The target, dihydrofolate reductase from Bacteroidota: MEQRKVSLFIASSVDGFIAGPDDNLEFLALVEKEGEDYGYADFMANVDTVVLGRKTYDKVMQMDMPFPYGTRECYVITHKPKPDAGSVRFHTGDPEELIKTLRAKPGKTIFVDGGASVIEQLMKQDLIDDYIVSFIPVVIGGGTKLFGDTGLARKLQLVQTKSFDTGLVQLRYTRPSTT

The starting design, a 75-residue minibinder: DIEEKIVKFLVAVLENRFKNDPEARKELDEIVREYDEKGITPRELFKKLIELMERNGFNRFYIGFLISLALNALP

Backbone model:
Amino acid sequence: MEQRKVSLFIASSVDGFIAGPDDNLEFLALVEKEGEDYGYADFMANVDTVVLGRKTYDKVMQMDMPFPYGTRECYVITHKPKPDAGSVRFHTGDPEELIKTLRAKPGKTIFVDGGASVIEQLMKQDLIDDYIVSFIPVVIGGGTKLFGDTGLARKLQLVQTKSFDTGLVQLRYTRPSTT
Amino acid sequence: DIEEKIVKFLVAVLENRFKNDPEARKELDEIVREYDEKGITPRELFKKLIELMERNGFNRFYIGFLISLALNALP
């Protein structure tokens, strides 16, 4: 049985920034096109579990909008224990412990949706299996790095390349199996 | 100020989507003007943008996708 994948689905400028200076996100709109989600729906169809940081969860709850992950299990990484809230679970331990627990269960893809700090933490611990990165055809010259200061050096295996008429190029890399 | 960053992103999306739709663009401009002139809060602006998106063919899943893109990138 194939191991569950811990997957990142994220956009970046060509020069490697996921957000511009002062967390400006307007560059992401450059490739917005009616009817084009760059494979997000197909990706989410195979996701049964989402991992979030506490700050991201708090912002989602403050927006007063329908929960964007539907009925998928959602694990919020936090320092403060909280009771379960519907499909939401709160994890107060090491994120590696959470990932080990989730990988030990049968299931589908585990989506790490962010924020940037949680993504960086999981990269630093080498816990991401799939890197689905959409490069937007822009150089923005600064901001939040896709690959920040993680201290991790790892060779990745190319799985798929797709290009789009908007100039977006999507690359899927996977963590190689250990020998 | 994560709410403001998300709202500015959504405005940029709608500006692009509505560039050939003068009626929708006018509606967007009025909503943005209300916010700039402090007639509505950032929370009210967010709700108005979501409603405008839904009226203009953005389904709830696609709106969730756009929000997910923004949340990925913020602290």

The binder's fourth helix runs from the target's D37 and Y40 toward F9, I10 and D113. Its first helix lies along the target's D22 to E34, and its third rests against M63 to M65. Every structure and outcome here is a computed prediction, untested by experiment. Each mutant is made from, and compared with, the best design so far, the incumbent.

In the mutant with N to D at position 16, F to L at 58 and F to L at 65, the binder's predicted hold on the target is far weaker. N16 hydrogen-bonds to the backbone of the target's E32, whereas D16 puts a negative charge beside that glutamate and is probably repelled. L58 loses a marginal contact, and L65 still meets the target's D37 and Y40, adding F9. Charge is the obvious suspect, though no mutation is isolated.

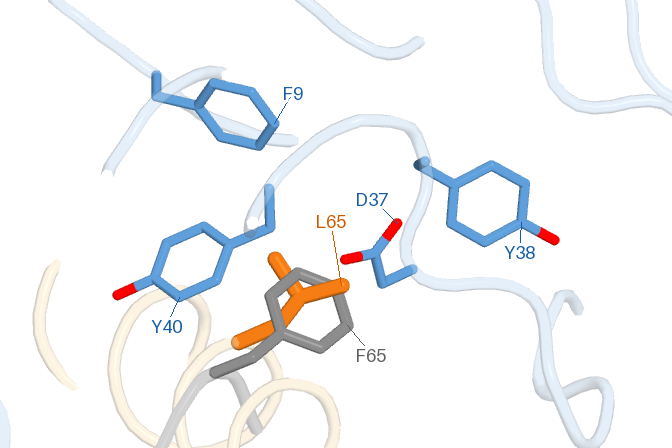
F to L at position 65 near the target's F9, D37 and Y40, with the old side chain gray, the new one orange and target residues blue. Throughout, dashed lines are the polar contacts of just the one model drawn; the text goes by what most predictions agree on, which may be fewer bonds.

If F to Q at position 9, F to Y at 65 and A to F at 73 are engineered in, the target is expected to find the binder a much looser partner. The complex cannot be placed reliably, so there are no new contacts to read. Glutamine would be a poor match for the target's hydrophobic L25, L28 and A29, and a ring at 73 might crowd the target's I18.

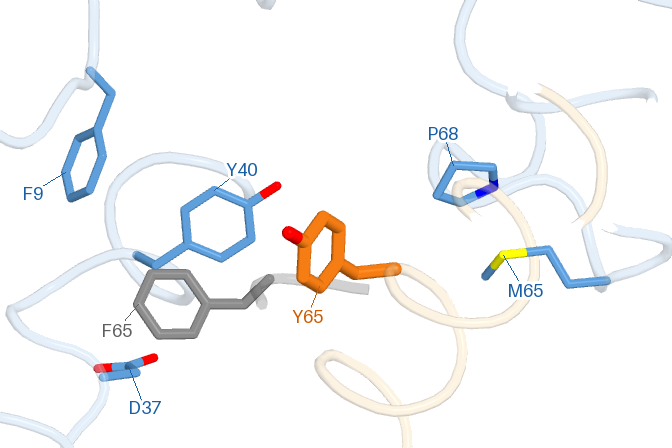
F to Y at position 65, laid onto the earlier pose, near the target's F9, D37 and Y40.

For L to Q at position 69, we'd expect binding to be weaker than the incumbent's. The leucine only grazes the target's A11 and L28, while glutamine hydrogen-bonds to the backbone of A11 and I18. Meanwhile the binder's F9 leaves the target's A29, and its N16 and Y62 lose their bonds to E32. In this background, the new bonds apparently don't pay for the rearrangement.

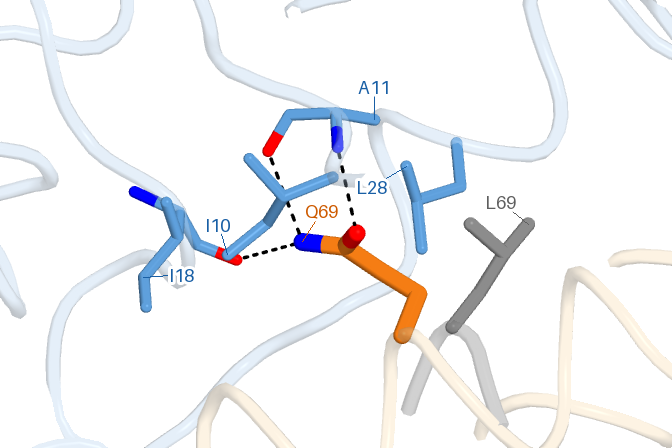
L to Q at position 69, with the target's I10, A11, I18 and L28.

Once N to F at position 72 is in the sequence, predicted affinity is much lower. The asparagine hydrogen-bonds to the backbone of the target's F9 and to both backbone and side chain of D113. Phenylalanine touches the target's I10, I18 and I119 but cannot replace those bonds, and the main-chain bonds from binder positions 72 and 74 to A116 also go. This pocket seems to need a polar amide.

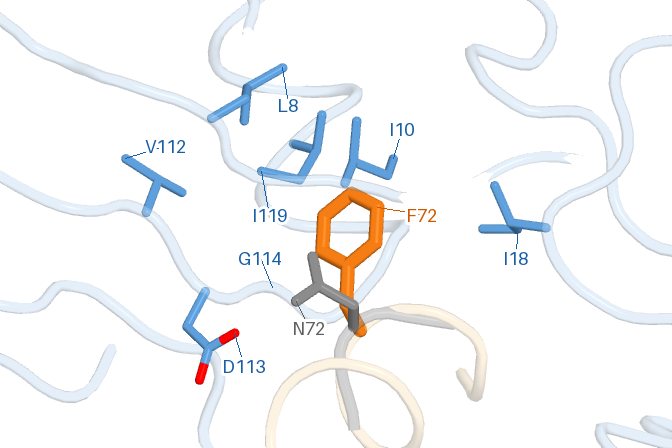
N to F at position 72, among the target's I10, I18, D113, G114 and I119.

With Y to W at position 62, the modelled hold is weaker. Tryptophan keeps the tyrosine's hydrogen bond to the target's E32 and spreads onto E36 and Y38, but the binder's F65 leaves D37 and its F9 leaves A29. The larger ring may unsettle its neighbours, though the contacts give no clear cause.

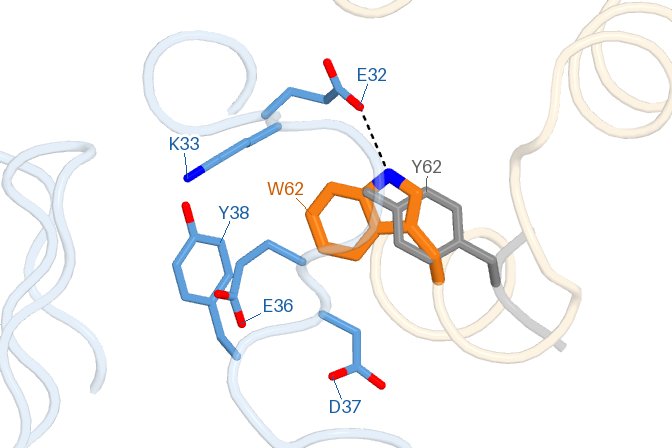
Y to W at position 62, beside the target's E32, E36, D37 and Y38.

Engineer in I to V at position 6, I to M at 67 and P to A at 75, and the target should, by prediction, find a looser partner. V6 still touches the target's M63, but M67 keeps only M65, and A75 gives up most of the proline's glancing contacts. The binder's N72 also loses its main-chain bond to A116. Several small losses may be adding up.

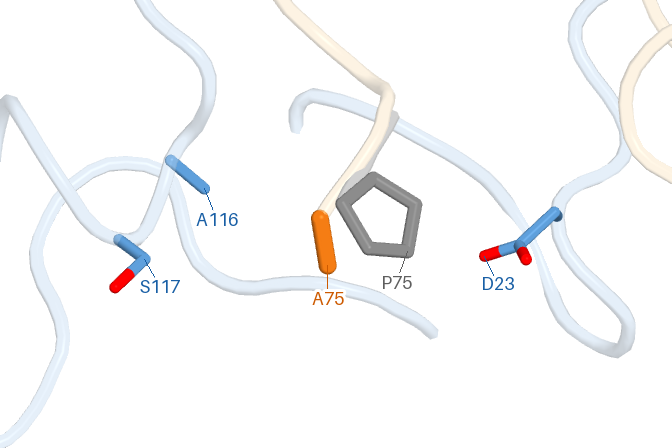
P to A at position 75, near the target's D23, A116 and S117.

For F to S at position 61, F to W at 65 and P to S at 75, we'd expect binding about on par with the incumbent's. Serine 61 retains the target's A41 but leaves Y40 and M44, while W65 keeps Y40 and reaches F9, A11 and Y38. S75 remains peripheral. A gain and a loss may cancel, or neither may matter much. The starting design remains the incumbent.

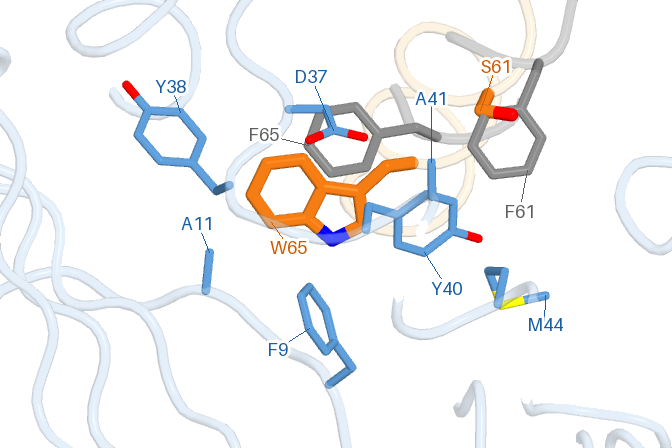
F to W at position 65 and F to S at 61, with the target's F9, A11, Y38, Y40, A41 and M44.

Once F to L at position 9 is in place, computed affinity is higher, and this mutant becomes the incumbent. Leucine meets the same target residues as the ring, L25, L28 and A29, and presumably fits them better. The binder's E3 gains a salt bridge to the target's K59, and its K8 reaches E26. The hydrogen bonds from N16 and Y62 to the target's E32 disappear, so they look dispensable.

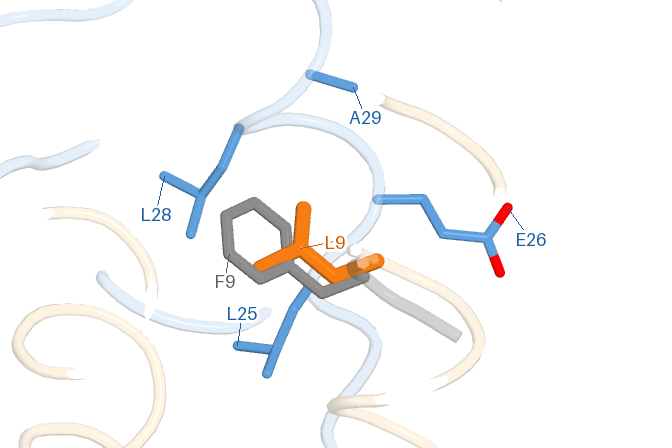
F to L at position 9, against the target's L25, E26, L28 and A29.

In the mutant with A to L at position 12, F to M at 61 and L to V at 69, the predicted hold is weaker. L12 makes firmer contact with the target's E26 and A29, and M61 adds M44. However, the shorter V69 no longer reaches the target's I10, and the binder's K8 leaves E26. Either an underfilled pocket or crowding at 12 could be responsible.

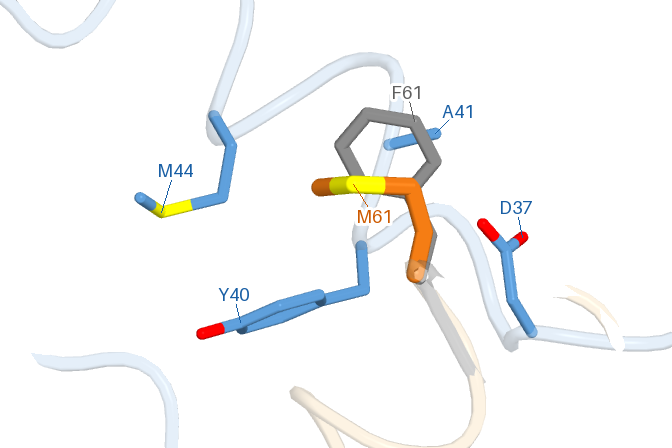
F to M at position 61, near the target's D37, Y40, A41 and M44.

If K to L at position 5, R to K at 17 and F to V at 65 go in, the target is predicted to find a far looser partner. Leucine cannot make K5's salt bridge and hydrogen bond with the target's D22. K17 moves the arginine's salt bridge from the target's E32 to E34, and V65 falls short of Y38. Lost charge pairing and lost aromatic surface are both plausible causes.

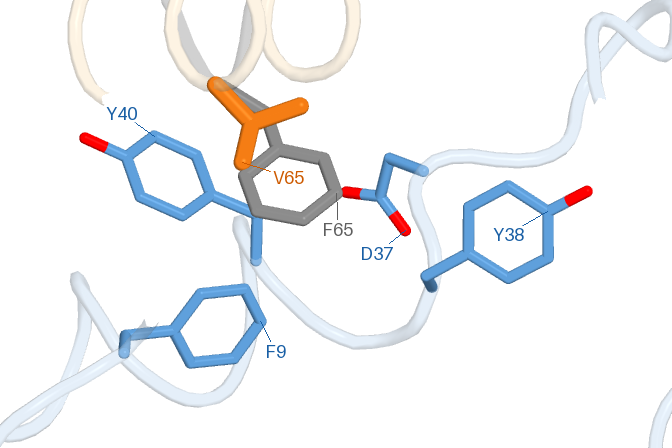
F to V at position 65, with the target's F9, D37, Y38 and Y40.

For N to R at position 16, R to L at 43 and L to Q at 69, we'd expect stronger binding than the incumbent's, and all three carry forward. Where N16 only brushes the target, arginine reaches L30 and hydrogen-bonds to its backbone. Position 43 trades a bond to the target's Q62 backbone for hydrophobic contact with M63. Q69 now bonds to the backbone of the target's F9 and A11, rather than A11 and I18. Since glutamine alone fared worse earlier, either its value depends on context or its companions outweigh it.

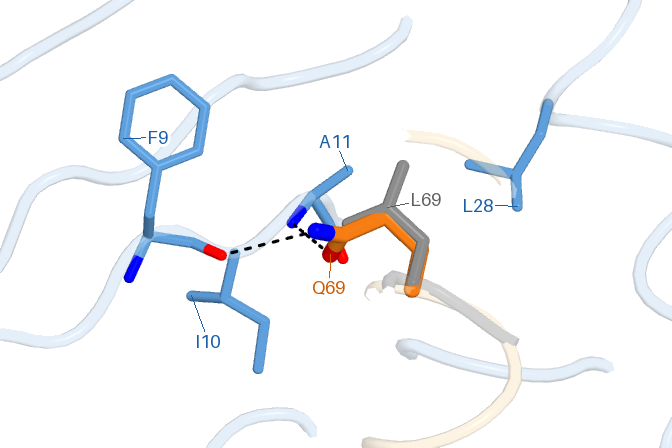
L to Q at position 69, with the target's F9, I10, A11 and L28.

With F to S at position 61 on its own, predicted affinity is essentially unchanged, and the incumbent stays. Serine gives up the ring's contact with the target's Y40, keeps A41 and hydrogen-bonds to D37. A small polar side chain apparently serves about as well as an aromatic here.

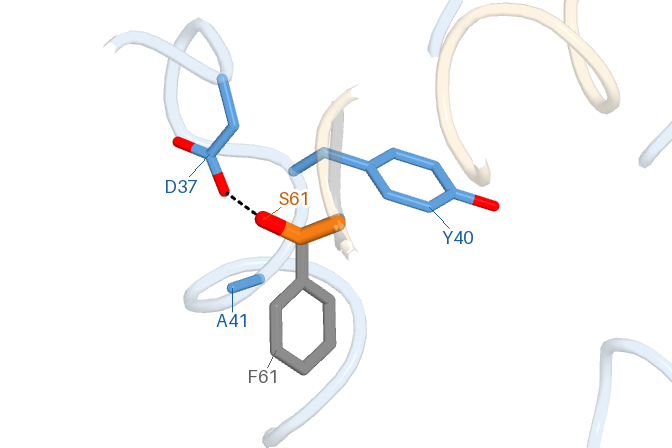
F to S at position 61, beside the target's D37, Y40 and A41.

In the mutant with L to R at position 43, F to Y at 61 and F to W at 65, the modelled hold is about the same, and nothing is kept. R43 shifts from the target's M63 to D64, which loses its salt bridge with the binder's K47. Y61 preserves the old contacts, and W65 extends to the target's A11, V31, Y38 and L168. Again tryptophan is accommodated without a net gain.

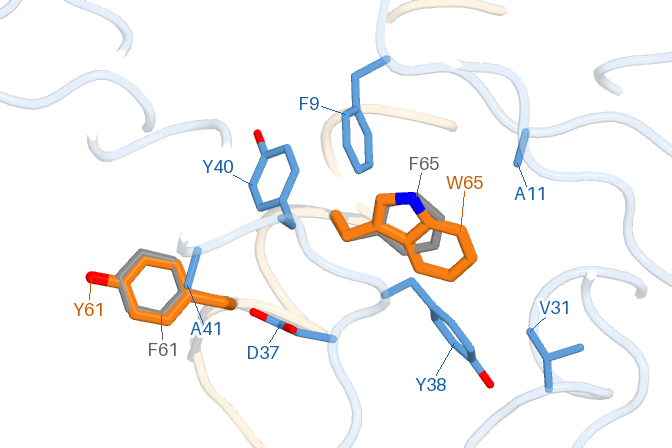
F to W at position 65 and F to Y at 61, with the target's F9, A11, V31, Y38 and Y40.

Put in A to Y at position 12, F to Q at 65 and L to M at 71, and the target is expected to find a much looser partner. Q65 keeps the target's Y40 but loses F9, while M71 adds K59 to T56 and V60. Y12 presses against the target's E26 and A29, which lose contact with the binder's K8 and L9 respectively. Bulk at 12 may lift the first helix, and glutamine probably suits the aromatic patch poorly.

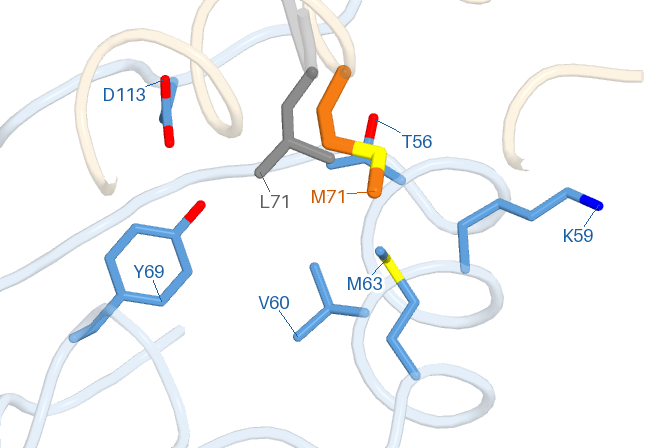
L to M at position 71, near the target's T56, K59 and V60.

For E to D at position 3, I to F at 6 and R to L at 16, we'd expect weaker binding than the incumbent's. D3 keeps the salt bridge to the target's K59, and F6 stays on M63. L16 loses the bond to the target's L30, and the binder's Q69 switches from the F9 backbone to I18. This fits a useful role for R16 without isolating it.

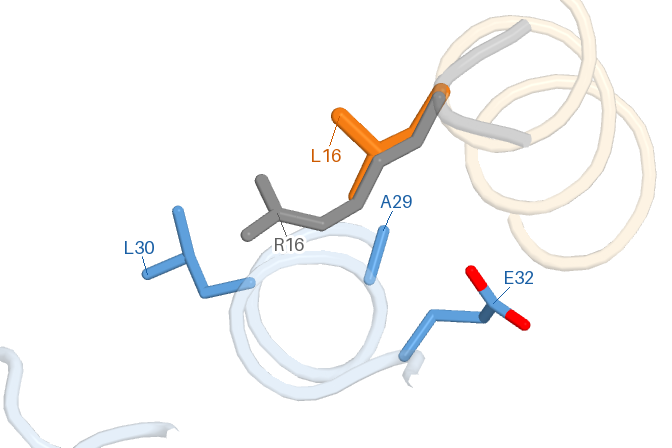
R to L at position 16, near the target's A29, L30 and E32.

Once I to Q at position 2, R to K at 17 and P to S at 75 are in, computed affinity is lower. Q2 still touches the target's K59, S75 gains a hydrogen bond to T56, and K17 again pairs with E34 instead of E32. The binder's L9 also leaves the target's A29 and its S68 leaves Y40, hinting at a poorer overall fit.

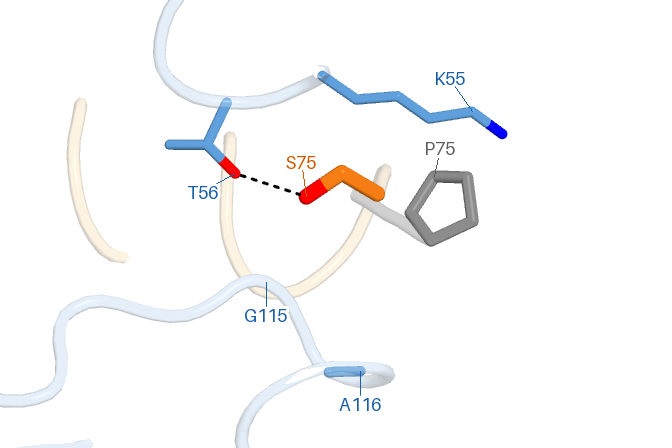
P to S at position 75, with the target's K55, T56, G115 and A116.

In the mutant with N to E at position 59, F to S at 61 and A to G at 73, the predicted hold is stronger, and it becomes the incumbent. S61 again bonds to the target's D37, but that mutation was neutral alone. E59 has no lasting contact, and G73, like the alanine, only skims the target's I18 and A19. Elsewhere the binder's F65 regains Y38 and its I67 meets M63. The helix may seat better, but the mutated residues' own contacts don't explain the gain.

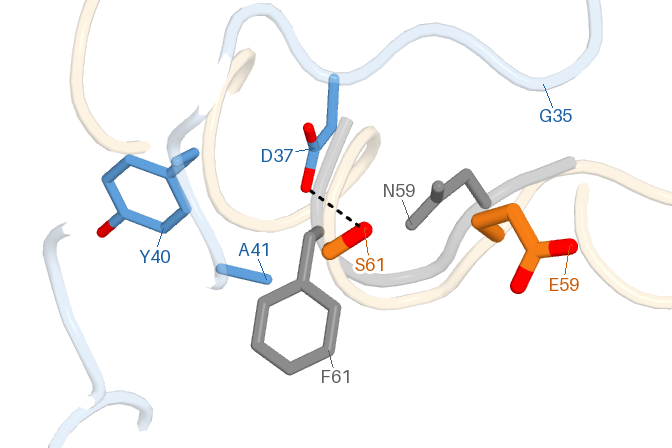
F to S at position 61 and N to E at 59, near the target's G35, D37, Y40 and A41.

If L to R at position 9 is engineered in, the target is predicted to find a far looser partner, and no dependable binding arrangement emerges. A long, charged side chain presumably cannot settle among the target's L25, L28 and A29. That agrees with the collapse of the earlier mutant carrying glutamine here.

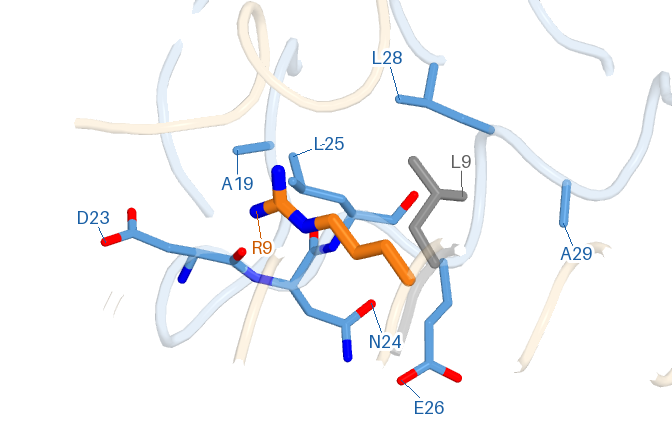
L to R at position 9, laid onto the earlier pose, near the target's L25, E26, L28 and A29.

The best design overall carries L9, R16, L43, E59, S61, Q69 and G73. Its interface is confidently modelled, and it is predicted to bind far better than the start: DIEEKIVKLLVAVLERRFKNDPEARKELDEIVREYDEKGITPLELFKKLIELMERNGFERSYIGFLISQALNGLP

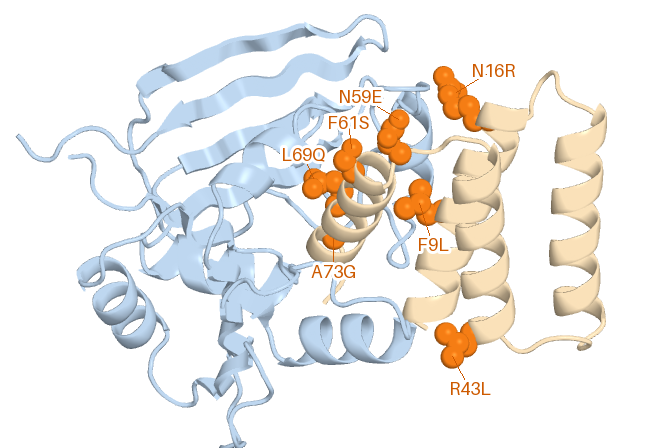
The final complex, with the target pale blue, the binder pale orange and side chains that differ from the start as orange spheres.

For this target, the predictions favor a hydrophobic residue at binder position 9, with leucine ahead of phenylalanine, and asparagine at 72 to bond with the target's backbone around F9 and D113 to A116. These have the clearest support, from single mutations. Position 65 seems to want phenylalanine or tryptophan against the target's F9, Y38 and Y40, although it was only changed alongside other positions.

Around that core, the predictions favor K5 by the target's D22, R17 paired with E32, and R16 reaching the L30 backbone, again on evidence from combined mutations. Glutamine at 69 can bond to the target's F9 and A11 backbone, but comes out ahead only in company. Position 61 accepts serine or an aromatic, and E59 and G73 are supported only as part of a set.

The predictions argue against arginine at binder position 9, phenylalanine at 72 and tryptophan at 62. More tentatively, they disfavor glutamine at 9, an acid at 16, bulk at 12 and smaller side chains at 65. Extra contact alone does not reliably improve predicted binding.